User: The target is a PH domain-containing protein from Cellulophaga, possibly just one domain of it.

Target sequence: MRTFNLTESDTTILLKKDKAEIENWIENLEFINTELEYFTEIETKILKDNSINQLIQTLKRGNTLKLGILYRCESNMSKIRECDSMQCDTYYLNNHEKNRTSYLEHMKLCYQLKTKIYDNLLKFKVT

Starting nanobody, numbered sequentially: QVQLVESGGGLVQPGRSLRLSCAASGYPISKSIMAWYRQAPGKQRELVASIYSEDLIDYADSVKGRFTISRDNGKNTVYLQMNSLKPEDTAVYYCNVAFRDYWGQGTQVTVSS

Predicted structure:
Amino acid sequence: MRTFNLTESDTTILLKKDKAEIENWIENLEFINTELEYFTEIETKILKDNSINQLIQTLKRGNTLKLGILYRCESNMSKIRECDSMQCDTYYLNNHEKNRTSYLEHMKLCYQLKTKIYDNLLKFKVT
Amino acid sequence: QVQLVESGGGLVQPGRSLRLSCAASGYPISKSIMAWYRQAPGKQRELVASIYSEDLIDYADSVKGRFTISRDNGKNTVYLQMNSLKPEDTAVYYCNVAFRDYWGQGTQVTVSS
Repeated sequence: MRTFNLTESDTTILLKKDKAEIENWIENLEFINTELEYFTEIETKILKDNSINQLIQTLKRGNTLKLGILYRCESNMSKIRECDSMQCDTYYLNNHEKNRTSYLEHMKLCYQLKTKIYDNLLKFKVT
Repeated sequence: QVQLVESGGGLVQPGRSLRLSCAASGYPISKSIMAWYRQAPGKQRELVASIYSEDLIDYADSVKGRFTISRDNGKNTVYLQMNSLKPEDTAVYYCNVAFRDYWGQGTQVTVSS
């Protein structure tokens, strides 16, 4: 359990939390890769909606792009200790906020796709 | 309440250009995949172009190199620039928010001599 220590900078604490958040986002997006492969198979074999399948492929590429960005951020986290100015700290913190926004918006698209797939499956006639 | 309004269709000769617009209200297009579809008489509606980001744009093979999708998030508007139009491009063109049932009314494009 971490207690607050006023001798540790607020910036150091924020960067540690950002690192943990990036690690969680990476894990979630890696699972979404698997989920999107399942959705591709469902559309191909069951629902057969080619336009939806094309958009699933777009979302898969988007997921790969966002993972690449986050892997680079994770890889660079040790370099943040080389940051020795207020402007440098602000740059990294603001970049993380951009990544959070991008991640959350992408997750909403993934949820909308999932809902669409489930809705189409519920309407599917299985006679 | 979400509205999508397409405009810019018309009758043109082969080889000419048109620019379609899709003005959205009640929904921020910057947070979605925006798509253009078309439907010719007697055919199924097909995806023509989609934009997730400026770096992630997809086109149907039949329109690659001739059509360009773009968007202006400040105007909440999506565009489809259609160059080198062919008779096969004749259809009603629809704007859509991907994975949602938000559709415009469509705009007719007719390419004929």

Expert: Every structure and effect on binding here comes from computation, not experiment.

User: How does D to R at position 58 affect the nanobody's recognition of the target?

Expert: Predicted recognition suffers greatly. The binder's D58, in CDR2, hydrogen-bonds to target T58 and forms a salt bridge with target R61. Arginine yields no reliable bound model, probably because it sets one positive charge against another.

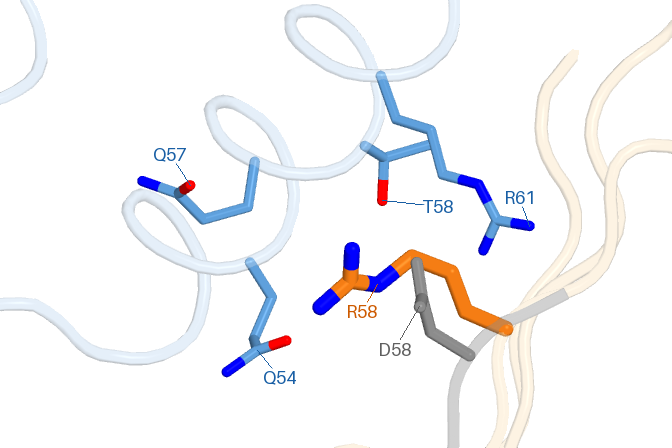
D to R at position 58 near target T58 and R61, with the old side chain gray, the new one orange and target residues blue. Only one of the repeated predictions is pictured each time, with dashes for its possible hydrogen bonds; the description keeps to bonds found in a majority of the models.

User: Is binding preserved with I to V at position 33?

Expert: No, the prediction is sharply reduced binding. In CDR1, I33 only grazes target L55, T58, L59 and L109. Valine rests against L109, while binder A98 loses target L55. The shorter side chain may underfill this hydrophobic patch.

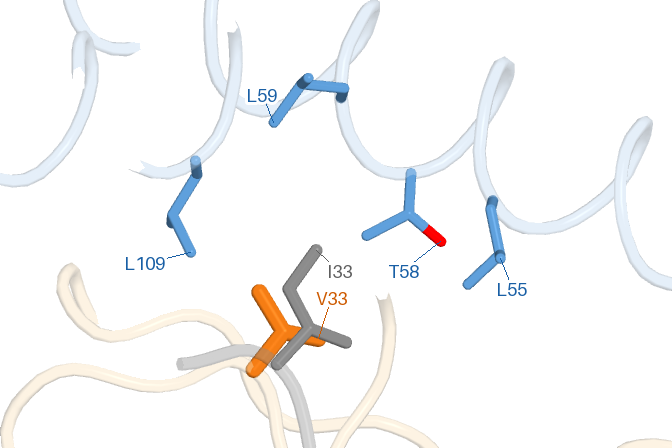
I to V at position 33, with target L55, T58, L59 and L109.

User: Is binding enhanced by I to L at position 33?

Expert: Yes, predicted binding is enhanced, and this becomes the parent sequence. Leucine packs against target L55 and L109, which isoleucine only brushes. Binder F99 also gains target L109, though A98 loses L55. Branching farther from the backbone probably puts leucine's bulk within reach of both target leucines.

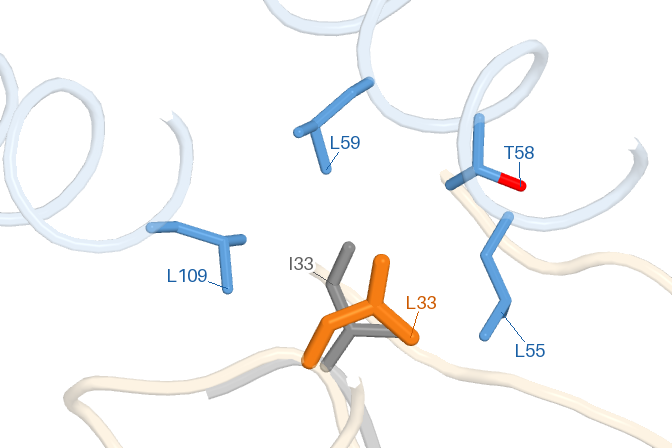
I to L at position 33, with target L55, T58, L59 and L109.

User: Should F to H at position 99 go into affinity maturation?

Expert: No, it is predicted to undermine binding severely. F99 in CDR3 nestles against target L55, L109, Q112 and L113. With histidine, no convincing complex emerges. A smaller, polar ring seems a poor match for those leucines.

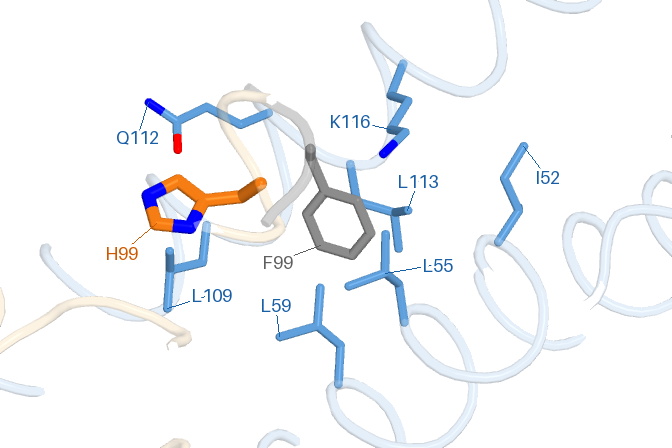
F to H at position 99, with target L55, L109, Q112 and L113.

User: What's the verdict on S to Y at position 50?

Expert: Unfavourable, with much weaker predicted binding. S50 in CDR2 lies just at the edge of contact with target L55 and T58. Tyrosine leaves the model without a dependable placement, suggesting too little room for a ring.

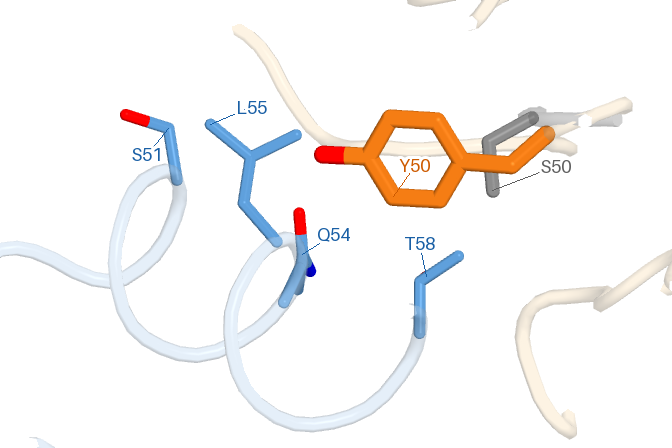
S to Y at position 50, with target Q54, L55 and T58.

User: What does Y to Q at position 52 do to recognition?

Expert: Recognition looks essentially the same in the model, and the parent sequence stays. Y52 in CDR2 hydrogen-bonds to target H106 and leans on L109, and glutamine keeps only the latter. Binder L56 gains target T58, while binder L33, Y37 and R100 each lose a contact. The hydrogen bond appears dispensable.

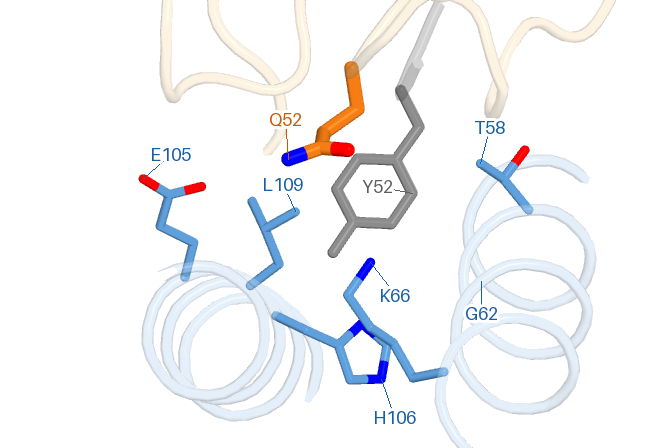
Y to Q at position 52, with target H106 and L109.

User: Is binding preserved with S to Y at position 32?

Expert: No, predicted binding is reduced. Neither residue at this CDR1 position touches the target consistently, so the effect may be indirect. Binder D101 gains a salt bridge to target K116, but binder F99 and R100 lose target L109 and Q112 respectively.

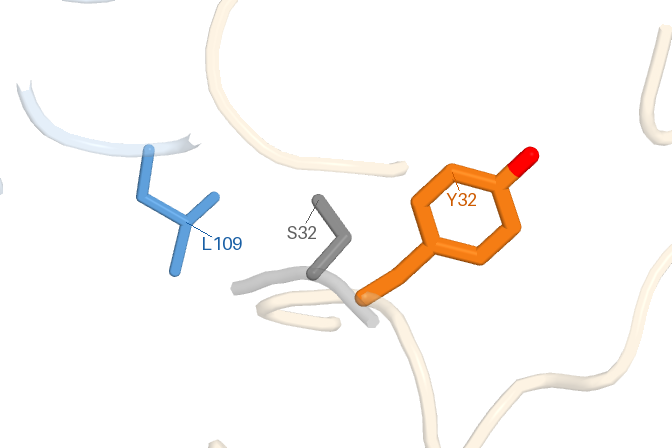
S to Y at position 32, with target L109.

User: Does R to S at position 100 enhance binding?

Expert: No, predicted binding is essentially unaltered, so the mutation is not kept. R100 in CDR3 lies against target Q112, whereas serine makes no lasting contact. A new salt bridge from binder D101 to target K116 may offset the loss.

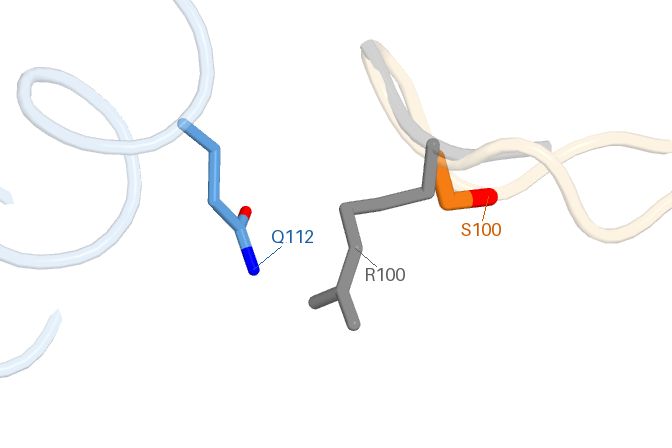
R to S at position 100, with target Q112.

User: Should D to E at position 58 be carried forward?

Expert: No, it seems to undermine computed binding badly. Glutamate keeps the salt bridge to target R61 but touches target T58 without hydrogen-bonding to it. Binder L33 and Y37 lose target L55 and S51, and Y52 loses its bond to target H106. Charge alone appears insufficient, and the extra methylene may displace the binder.

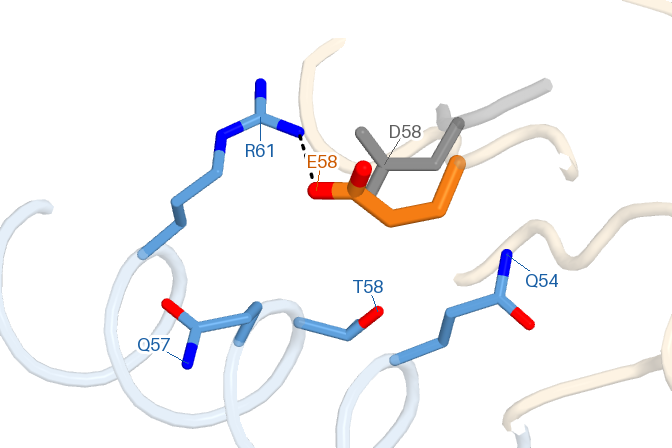
D to E at position 58, with target T58 and R61.

User: What's the verdict on F to W at position 99?

Expert: Unfavourable, with far weaker binding expected. Phenylalanine fits among target L55, L109, Q112 and L113, but tryptophan produces no trustworthy complex. Its double ring is probably too large for the space.

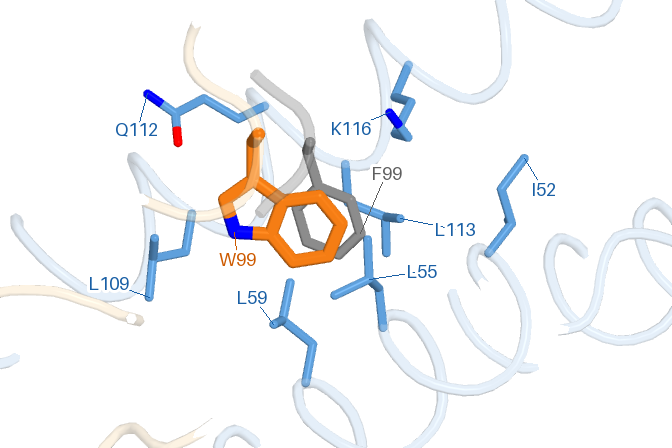
F to W at position 99, with target L55, L109, Q112 and L113.

User: Could you help me understand how S to H at position 50 affects recognition?

Expert: Modelled recognition suffers heavily. Serine sits lightly beside target L55 and T58, while histidine, like tyrosine, gives no credible bound arrangement. Even the smaller ring seems to crowd the target helix.

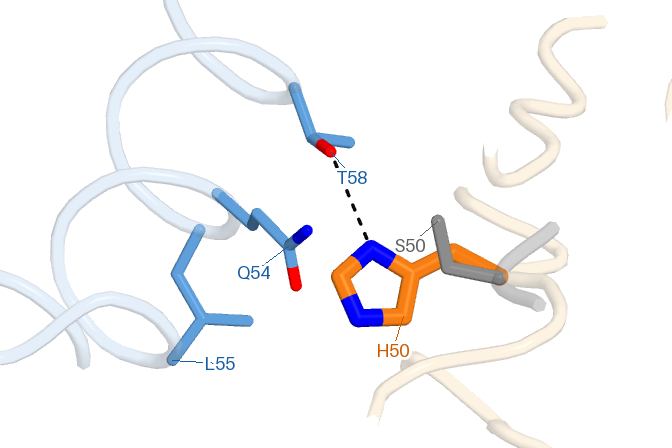
S to H at position 50, with target Q54, L55 and T58.

User: Is binding preserved with S to E at position 50?

Expert: No, it is predicted to fall steeply, again without a reliable complex. Where serine skims target L55 and T58, glutamate would probably force a longer, charged side chain into a tight, partly hydrophobic gap.

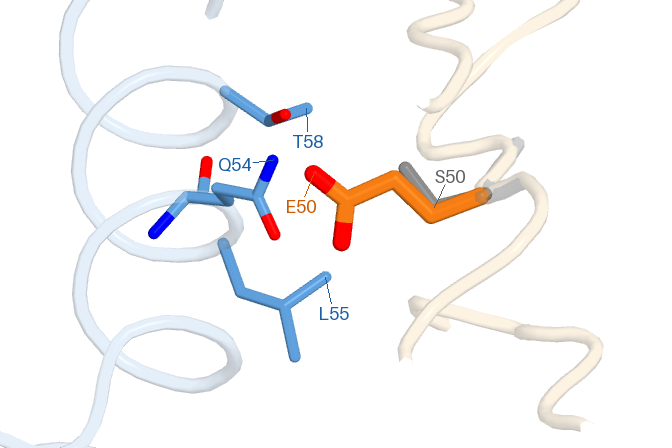
S to E at position 50, laid onto the parent's pose, with target Q54, L55 and T58.

User: Is binding enhanced by L to T at position 56?

Expert: No, predicted binding is diminished. L56 in CDR2 rests on target R61, and threonine touches target T58 instead. Binder Y27 gains a hydrogen bond to target Q112, and Y52 and A98 gain packing on target H106 and L55. These additions apparently cannot replace nonpolar contact with the arginine.

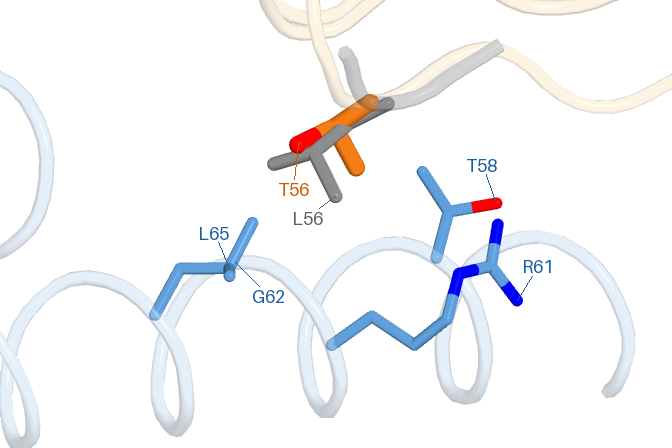
L to T at position 56, with target T58, R61, G62 and L65.

User: Should R to E at position 100 go into affinity maturation?

Expert: No, it seems to weaken modelled binding. Glutamate gives up arginine's contact with target Q112, and binder Y37 loses target S51. Serine also drops Q112 yet is tolerated, so the negative charge may be responsible, though the contacts don't show how.

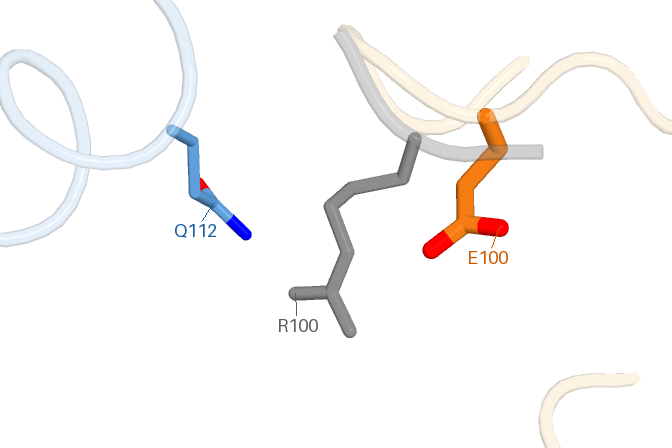
R to E at position 100, with target Q112.

User: What's the verdict on F to L at position 99?

Expert: Unfavourable, with weaker predicted binding. Leucine still reaches target L55, L109, Q112 and L113, but binder L33 loses both target leucines and Y52 its bond to target H106. Binder D55 and I57 gain backbone hydrogen bonds to target R61, and L56 gains target T58. The smaller side chain may let the binder shift into a poorer fit.

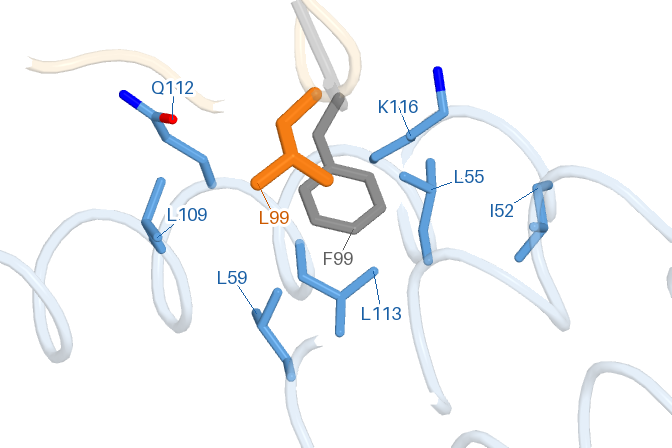
F to L at position 99, with target L55, L109, Q112 and L113.

User: How does S to V at position 50 affect recognition?

Expert: Predicted recognition looks essentially the same, so the parent sequence stands. Valine packs on target L55 and T58, which serine merely skims. Binder Y52 and A98 gain contacts while L33, Y37 and F99 each lose one. A compact side chain seems to fit, but only redistributes the packing.

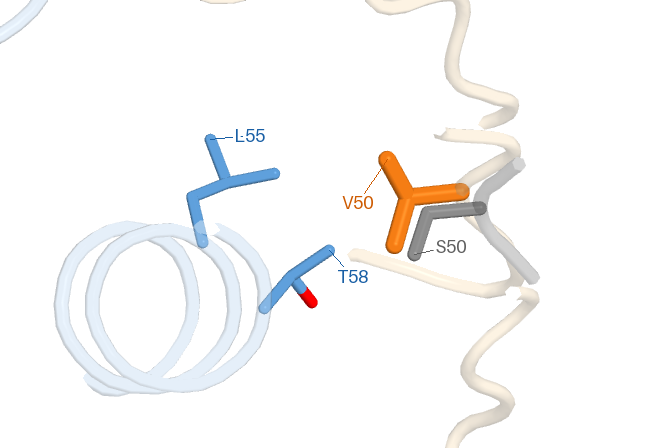
S to V at position 50, with target L55 and T58.

User: Is binding preserved with L to V at position 56?

Expert: Preserved and improved in the prediction, making this the parent sequence. Valine keeps leucine's contact with target R61 and adds target T58 and G62. Binder S50 gains a hydrogen bond to target T58, I57 a backbone bond to R61, and Y52 packing on target H106. A shorter side chain may let CDR2 settle closer. Since similarly shaped threonine fares worse, being nonpolar probably matters too.

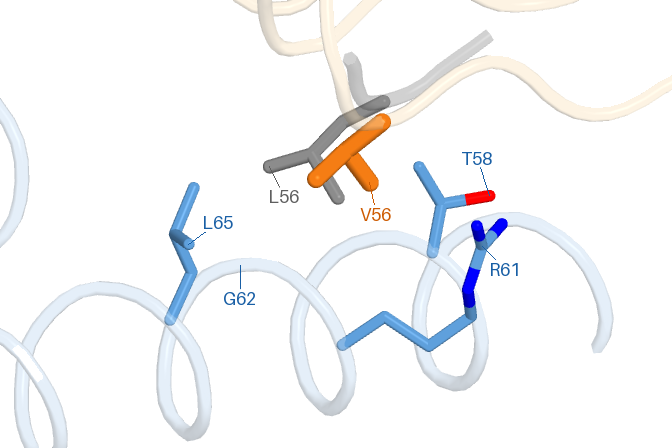
L to V at position 56, with target T58, R61, G62 and L65.

User: Which design comes out best overall?

Expert: The one carrying I to L at position 33 and L to V at position 56. Its complex is confidently modelled, and its predicted binding is far better than the starting nanobody's.

Final sequence: QVQLVESGGGLVQPGRSLRLSCAASGYPISKSLMAWYRQAPGKQRELVASIYSEDVIDYADSVKGRFTISRDNGKNTVYLQMNSLKPEDTAVYYCNVAFRDYWGQGTQVTVSS

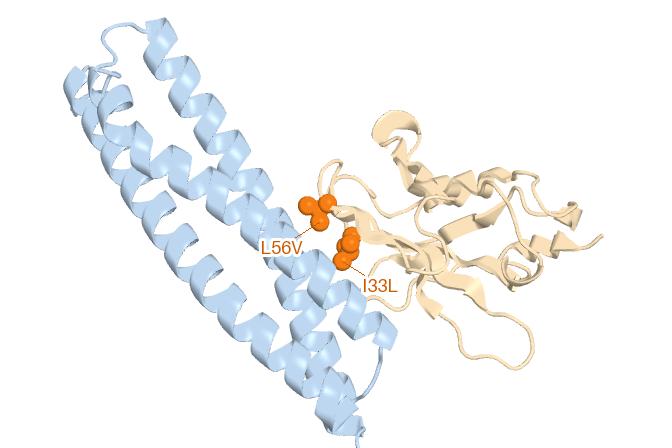
The whole final complex, with the target pale blue, the binder pale orange and the mutated side chains as orange spheres.

User: What does this target want from a binder?

Expert: The predictions favour closely fitted nonpolar side chains against its helices. On the binder, that means leucine at 33 against target L55 and L109, phenylalanine at 99 against target L55, Q112 and L113, and valine at 56 against target T58, R61 and G62. They also favour aspartate at 58, with the charge and length to engage both target T58 and R61.

Binder position 50 does best when small, as serine or valine. Position 52 tolerates glutamine, and 100 tolerates serine. Binder K31 pairs with target E105, and framework Y37 and L47 meet the target around S51, but these rounds leave them untested.

The predictions argue against rings or glutamate at 50, arginine or glutamate at 58, histidine, tryptophan or leucine at 99, valine at 33, threonine at 56, tyrosine at 32 and glutamate at 100.